# Side-chain requirements at a minibinder interface with CheX

An exposed β-strand edge poses two chemical problems at once: a partner must satisfy its backbone hydrogen bonds while accommodating the side chains on either side. On the chemotaxis protein CheX from Bacillota, the site considered here combined such a strand with nonpolar sheet residues, loops and a lysine-bearing helix. Variants of an 86-residue minibinder were compared at this site. All structures were modeled, so every effect on binding should be read as a prediction rather than a measurement.

Target sequence: MDVKYINPFIAGFLNVCSMLGLAGLQRTGLVKRAKLQTVKDVNVIIGLAGDIKGNVVLSMPESTACNIASTMMGGMPVAQFDLMPKSALCELANMAAGNSVSRFEELGLLVNITPPTLVNGKKVISLVSQVETLAIQFNGTQGTLELNVALEI

Starting binder sequence: MKERKKIEFEFKSGGKVLRVKVDEEIDPEKLNLRIWEVLAEIMEELSRRYGVKKLEVIFIVDGEVGSALLTAESAKNFRKIVEENQ

Backbone model:
């Protein structure tokens, strides 16, 4: 997988996190996986079409998701991962994907995204794609999370 | 190899609740695709019939609880994922 197709997703994600006050995010690893699955508690799934096809999944423990939602909601405590925190995570993913699209346009690539879909569950593993996946791992103030990128071209 | 699976769904929109049960022989490696198929089908039906725009769901399978947040457009993405992984 060519890094020029990955960097816009990383840069777009980090830019949006910075704008939303999700401070201190550091990349802690890169892992190749045979296929794209939802392996953590909270998974936000976005499809890609156009010059780049595939799927991106933002995956994290529920505690990370609650901390992110709290930050996005002005520091309000999030005790349960209910509708409003779920909507906040979907908005984060949508903003990150949109920022990444703009970065691809600067490279001359037209990419369309689907609306995000969120799935939550500790032992509910979901196959999203049979395509080899690059998982970019992050740690920050809100906890750990992964950006999983499976591109078909 | 298929196994007998009982899946209980509770769909919520506003103050209304729809409960659905699925009791089928399902390949355990494709269990999630069947769950997503049901989620998409119900979301599309409620959108078409009642104009529901957003749907929260809780489902229970093998004693484990999962949840999802759907719109009619995100349900279409589930349909695409199911089709691509059959």
């Amino acid at each position: 997988m060519d890094v020029k197709y990955i960097n816009p997703f990383i840069a777009g994600f980090l830019n949006v996190c910075s704008m939303l006050g999700l401070a201190g995010l550091q990349r802690t690893g890169l892992v190749k996986r045979a296929k794209l699955q939802t392996v953590k508690d909270v998974n936000v799934i976005i499809g890609l079409a156009g010059d780049i096809k595939g799927n991106v999944v933002l995956s994290m423990p529920e505690s990370t998701a609650c901390n992110i939602a709290s930050t996005m909601m002005g520091g309000m405590p999030v005790a349960q991962f209910d509708l409003m925190p779920k909507s906040a995570l979907c908005e984060l993913a949508n903003m990150a994907a949109g920022n990444s699209v703009s970065r691809f346009e600067e490279l001359g690539l037209l990419v369309n995204i689907t609306p995000p879909t969120l799935v939550n569950g500790k032992k509910v593993i979901s196959l999203v794609s049979q395509v080899e996946t690059l998982a970019i791992q992050f740690n920050g103030t809100q906890g750990t999370l992964e950006l999983n990128v499976a591109l078909e071209i | 190899m298929k196994e007998r699976k009982k899946i209980e769904f509770e769909f919520k929109s506003g103050g209304k609740v729809l409960r659905v049960k699925v009791d089928e022989e399902i390949d355990p490696e494709k269990l999630n695709l069947r769950i997503w198929e049901v989620l998409a089908e119900i979301m599309e039906e409620l959108s078409r019939r009642y104009g529901v725009k957003k749907l929260e769901v809780i489902f229970i399978v093998d004693g484990e609880v999962g949840s999802a947040l759907l719109t009619a457009e995100s349900a279409k993405n589930f349909r695409k994922i199911v089709e691509e992984n059959q």

Each design was made from, and compared with, the best design up to that point, termed the parent. Residues belong to the binder unless assigned to CheX or the target.

## The fourth strand and second helix

The first design carried S67M in the fourth strand, where serine had formed a backbone hydrogen bond with target N120. The substitution was predicted to diminish binding greatly. The complex could not be modeled reliably, leaving no contacts to interpret, although methionine may have been too long for the site.

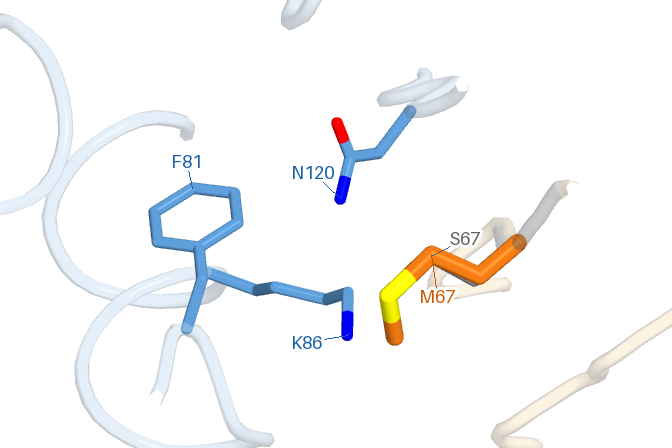
S67M overlaid on the parent's pose, with the old side chain in gray, the new one in orange and target F81, K86 and N120 in blue. In every panel, a dashed line is a polar contact in that particular model; the discussion ignores those that don't recur across predictions.

L33N and I81W were introduced together. L33, in the first helix, had grazed target L127, while I81, in the second, had rested on target V128. The pair was predicted to be strongly deleterious. No dependable binding arrangement emerged, and the effects of polarity at 33 and bulk at 81 could not be separated.

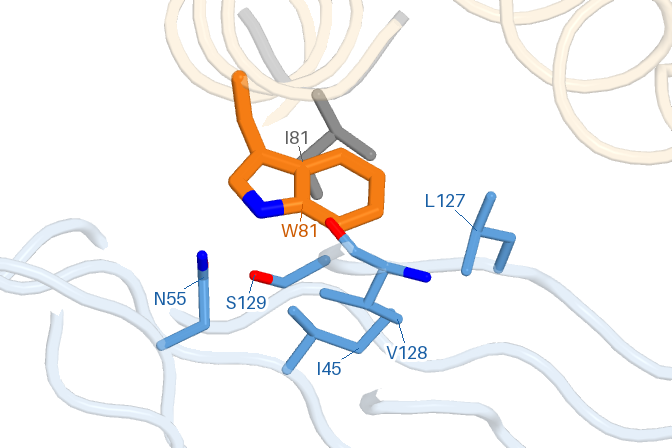
I81W overlaid on the parent's pose, near target I45, N55, L127, V128 and S129.

The next design combined L70F with K80R. L70 had only brushed target T117, and K80 had lacked a consistent partner. These substitutions were predicted to boost binding greatly, and both were carried forward. F70 packed against target T117, while R80 hydrogen-bonded to target N55 and the backbone of target L48 and G54. S74 lost its contacts with target T117, and F78 its contact with target V119. A broader ring and a guanidinium group with several hydrogen-bond donors could each have helped, but neither was tested alone.

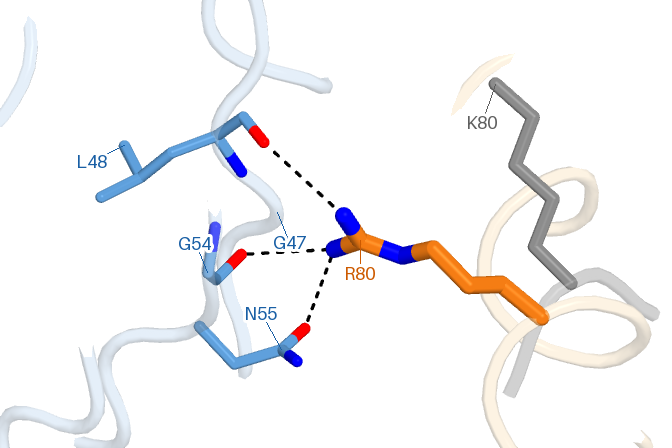
K80R beside target G47, L48, G54 and N55.

E84Q and N85L altered the end of the second helix. E84 had lain near the like-charged target E152, and N85 had touched target L127 and Q130, with hydrogen bonds to target V128 and Q130. The combination was predicted to be beneficial and became the parent. Q84 now hydrogen-bonded to target E152, and L85 lay against target L127, S129 and Q130. Relief of charge repulsion, added nonpolar packing or both probably accounted for the gain.

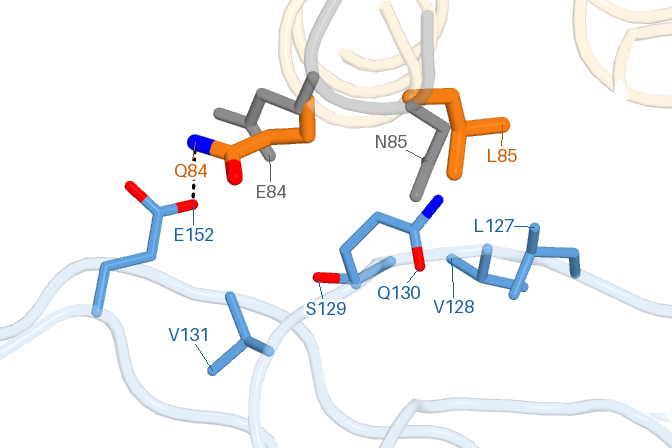
E84Q and N85L with target L127 through V131 and E152.

F78L replaced a ring that had packed against target T117. It was predicted to boost binding and was retained. Leucine kept that contact, while in the first helix N32 gained packing with target S126, and W36 shifted from target I125 to target S126 and V128. The smaller side chain may have let the helices settle more favorably on the sheet.

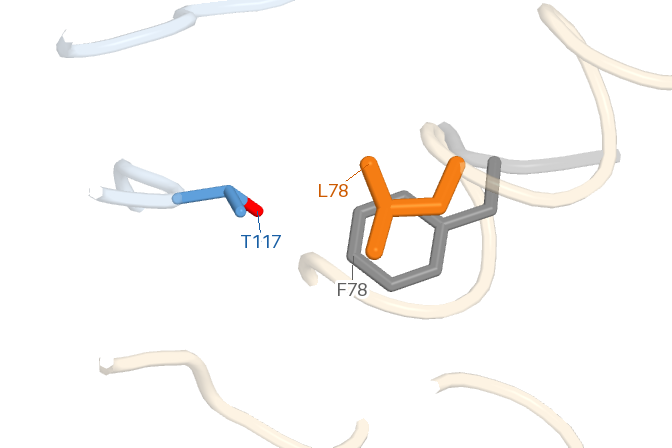
F78L next to target T117.

## The third strand and the helix over the CheX sheet

E56L was paired with I81L. In the third strand, E56 had touched target L83 and formed a salt bridge with target K86; I81 had contacted target V128. The design was predicted to diminish binding sharply. Both leucines still reached these partners, but the salt bridge was gone, as was first-helix packing against target S126 and V128. Loss of the charge was a plausible cause, though the altered branching at 81 could have contributed.

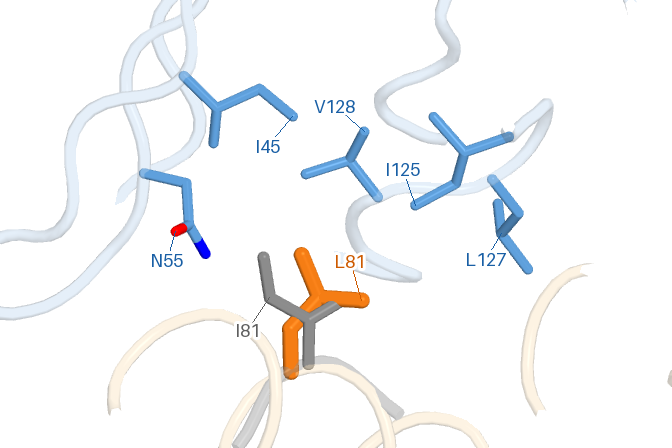
I81L among target I45, N55, I125, L127 and V128.

Another design joined I58E, at a residue in marginal contact with target K86, to I81W, at the residue over target V128. A strongly deleterious effect was predicted. E58 found no stable partner. W81 spread across target I45, N55 and V128 and hydrogen-bonded to that asparagine, but W36 lost target S126 and V128. The new indole may have displaced the existing one, or the charge at 58 may have been poorly accommodated.

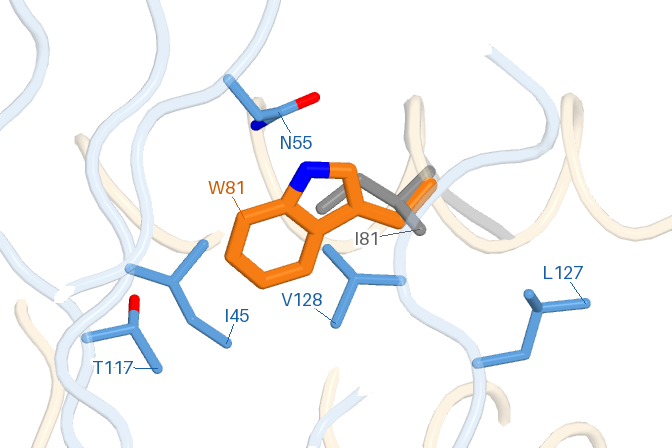
I81W with target I45, N55, T117, L127 and V128.

## The strand pairing and its flanking helices

S67F replaced the serine that, in this parent, hydrogen-bonded to target K86 as well as pairing with the backbone of target N120. Phenylalanine was predicted to diminish binding severely. The backbone bond survived and the ring leaned on target N120, but the bond to the lysine disappeared. Nonpolar bulk seemed a poor exchange for a small hydroxyl group.

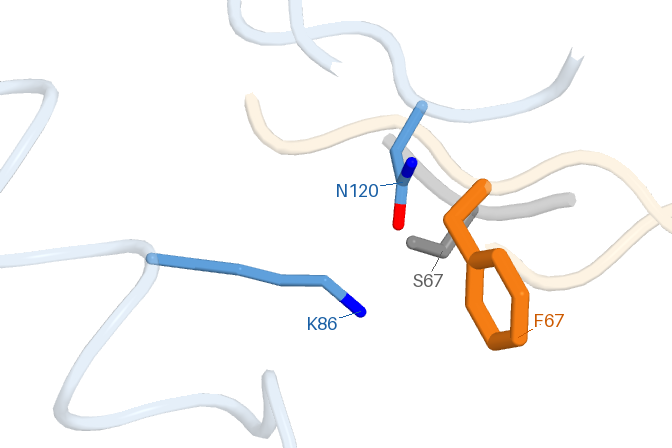
S67F beside target K86 and N120.

N32V and G66T were tested together. N32 had packed along target I125, S126 and L127 and hydrogen-bonded to that leucine's backbone, whereas G66 had lightly touched target N120 and G121. The pair was predicted to be highly deleterious. V32 made only glancing contacts, as did T66. Either the missing amide or a branched side chain in place of glycine could have been responsible.

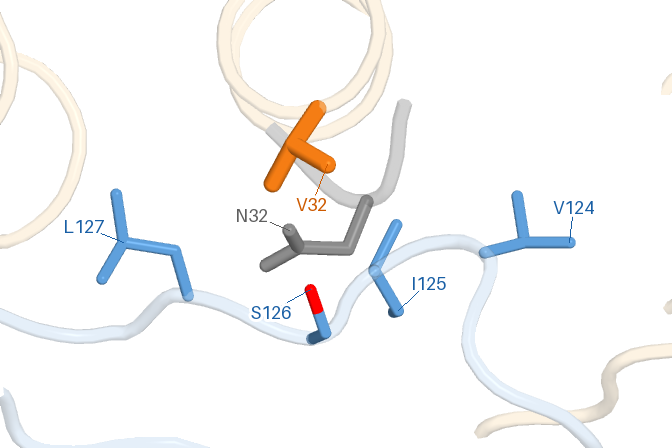
N32V alongside target V124, I125, S126 and L127.

E56D and S67T changed the residues that had engaged target K86 by a salt bridge and a hydrogen bond, respectively. Together they were predicted to be neutral, and the parent was kept. D56 preserved the salt bridge without touching target L83, and T67 reproduced serine's hydrogen bonds. Conserving the carboxylate and hydroxyl apparently sufficed.

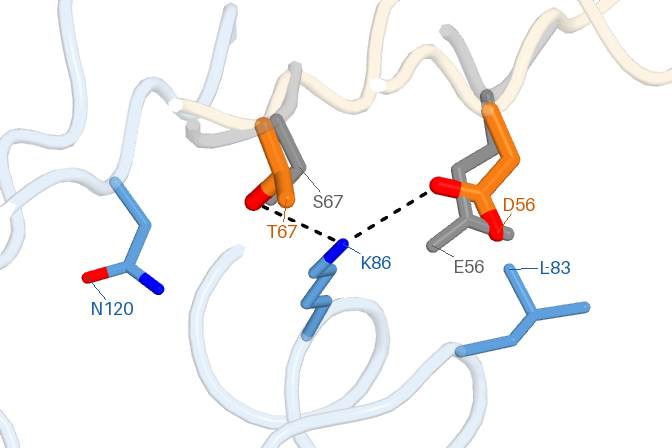
E56D and S67T with target L83, K86 and N120.

In the second helix, I81T and Q84H replaced the isoleucine on target V128 and the glutamine bonded to target E152. This design was predicted to diminish binding. T81 still met the valine, but H84 scarcely reached the glutamate. The cost might have reflected the lost hydrogen bond, the smaller nonpolar surface at 81, or both.

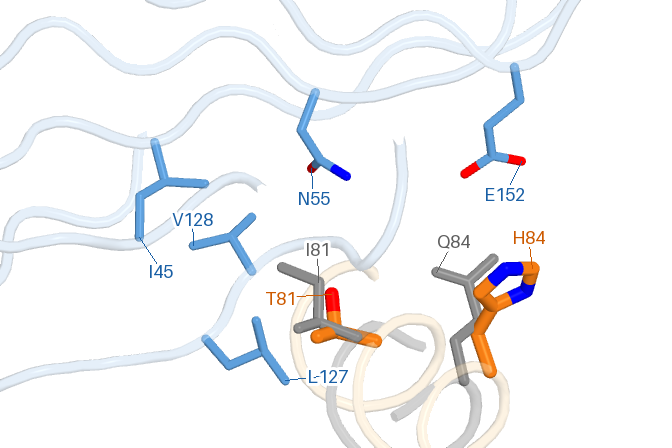
I81T and Q84H near target I45, N55, L127, V128 and E152.

L69E changed a leucine that had lain against L83, K86 and S87 of the CheX helix while its backbone paired with target L118. The substitution was predicted to be severely deleterious. Only the backbone bond remained, and E56 also lost its contacts with target L83 and K86. Despite the nearby lysine, this position appeared to require a nonpolar side chain.

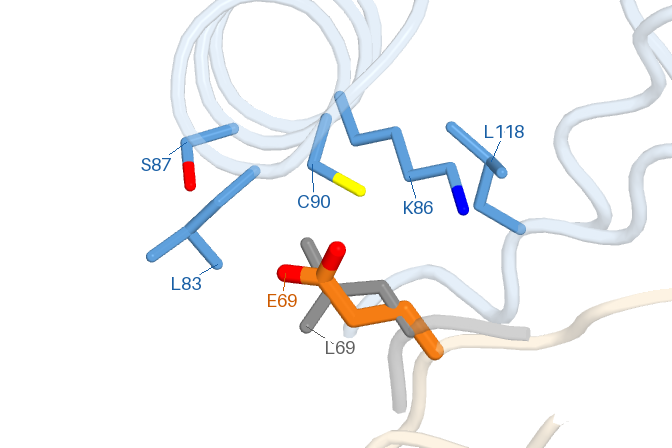
L69E among target L83, K86, S87, C90 and L118.

The neighboring substitution A68M enlarged a residue that had just grazed target L118 and V119. It was predicted to diminish binding greatly. Methionine gained packing against target V119, so the contacts did not explain the result; crowding between the two proteins was one possibility.

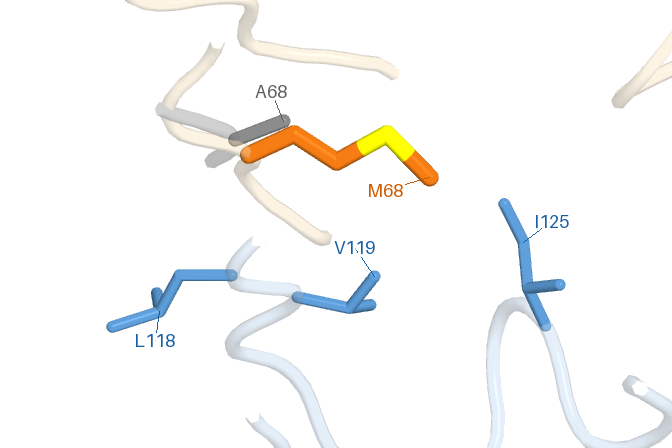
A68M with target L118, V119 and I125.

## The surroundings of CheX K86

L33E accompanied S67E in the next design. L33 had skimmed target L127, and S67 had bonded to target K86 and N120. The predicted effect was strongly deleterious. E67 formed a salt bridge with target K86 and a further hydrogen bond to target N120, but E33 had no lasting contact, and both W36 and L85 lost target V128. A charge at 33 may have disturbed the helix packing, or glutamate may have been too long at 67.

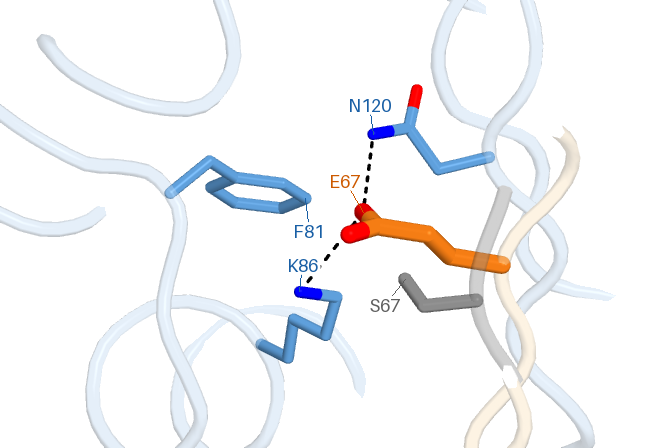
S67E beside target F81, K86 and N120.

S67R exchanged the same serine, with its bonds to target K86 and N120, for a long cation. Arginine was predicted to diminish binding sharply. Backbone pairing persisted, but the new charge sat close to target K86, and first-helix packing against target S126 and V128 was lost. Repulsion probably compounded the problem of size.

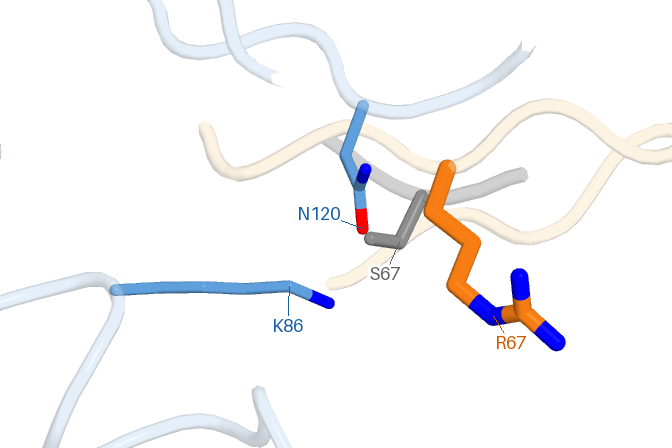
S67R next to target K86 and N120.

S67D placed a short anion where serine had engaged target K86 and N120. It was predicted to be neutral and was not adopted. D67 kept the backbone pairing, added a hydrogen bond and packing with target N120, and formed a salt bridge with target K86, while E56 lost its own. The lysine appeared to have traded one partner for another, which would explain the lack of a net gain.

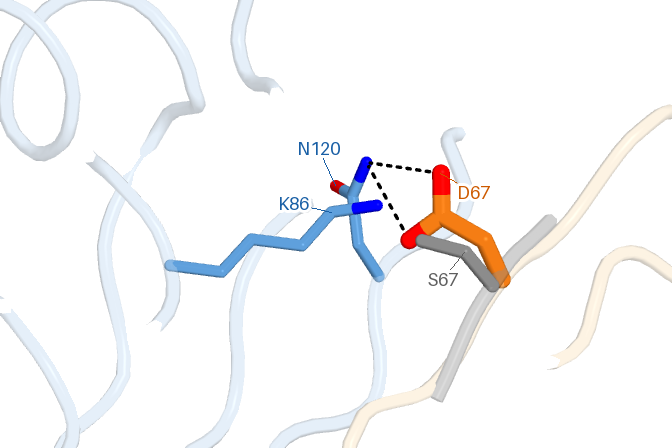
S67D next to target K86 and N120.

E56Q converted to an amide the glutamate that had touched target L83 and paired with target K86. This was predicted to be highly deleterious. Q56 retained the leucine contact but not the salt bridge, and the binder shifted, losing first-helix packing against target S126 and V128. Because glutamine is nearly the size of glutamate, the comparison pointed to charge as the important property, consistent with the designs carrying D56 and L56.

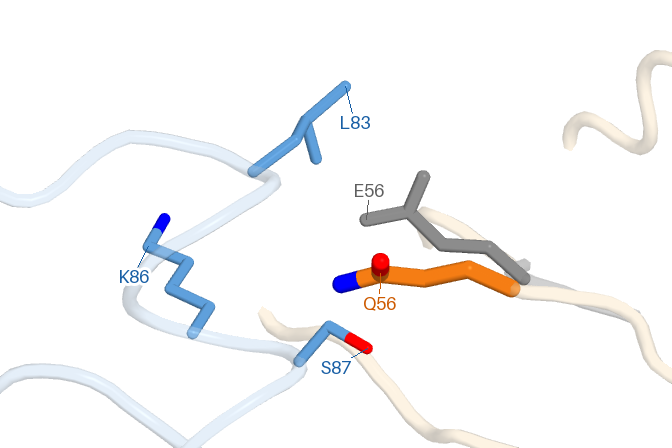
E56Q with target L83, K86 and S87, the parent overlaid on the variant's pose.

L69F put a ring in place of the leucine on target L83, K86 and S87. The change was predicted to diminish binding. F69 kept those contacts and also reached target C90, but W36 lost target V128. Accommodating the ring may have compromised packing elsewhere in the interface.

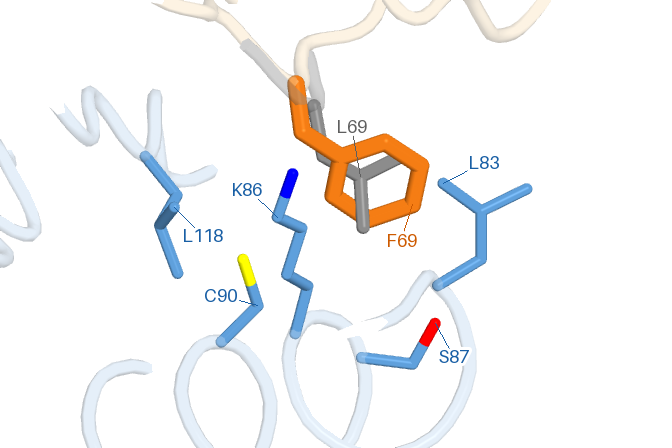
L69F among target L83, K86, S87, C90 and L118.

L69V and N77G shortened both that leucine on the CheX helix and an asparagine that had hydrogen-bonded to target N55 and touched target T114. The two were predicted to diminish binding greatly. V69 no longer reached target S87, G77 made no consistent contact, and S74 lost its hydrogen bond to the backbone of target P116. Either truncation could have mattered, and glycine may also have destabilized the second helix.

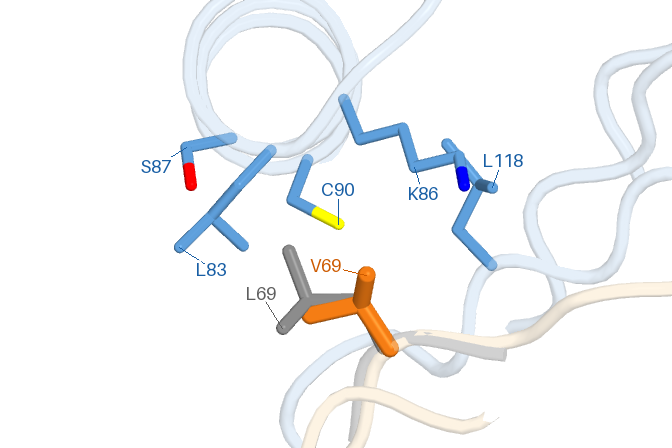
L69V among target L83, K86, S87, C90 and L118.

## The interface as a whole

The best design overall carried L70F, F78L, K80R, E84Q and N85L, which together were predicted to boost binding greatly over the starting design.

Its sequence was: MKERKKIEFEFKSGGKVLRVKVDEEIDPEKLNLRIWEVLAEIMEELSRRYGVKKLEVIFIVDGEVGSALFTAESAKNLRRIVEQLQ

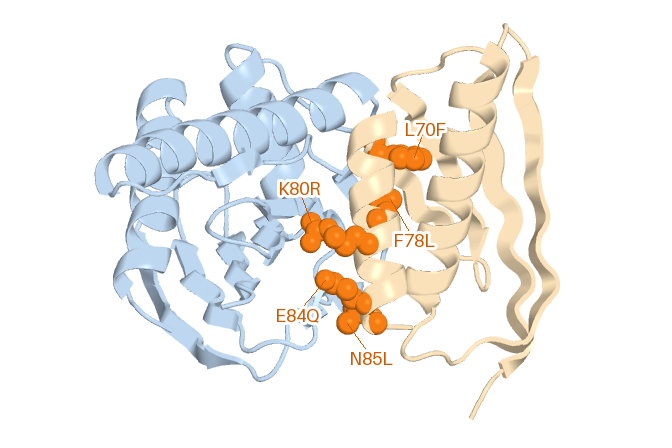
The whole complex, with CheX in pale blue, the binder in pale orange and side chains that differ from the start as orange spheres.

Along the strand pairing with target L118 and N120, the predictions favored a short polar residue at 67, alanine over methionine at 68, and leucine at 69 against the CheX helix. They also favored an acid at 56, facing target K86. Over the sheet, the preferred design placed W36, I81 and L85 around target V128, and F70 and L78 on target T117. Its polar contacts included hydrogen bonds from N32, S74, N77 and Q84 to target L127, T117, N55 and E152, respectively. The hydrogen bonds of R80 came and went between models and were not a steady part of this interface, so its contribution remained uncertain.

The predictions disfavored long or bulky residues at 67, removal of the charge at 56, and an acid or aromatic ring at 69. Every replacement of I81 also fared poorly, though always alongside another substitution. New contacts alone were an unreliable guide, since several larger side chains gained them as W36 lost its place on target V128. Overall, the models favored closely sized nonpolar side chains on the CheX sheet and helix, a negative charge near target K86, and an uncharged hydrogen-bond donor opposite target E152.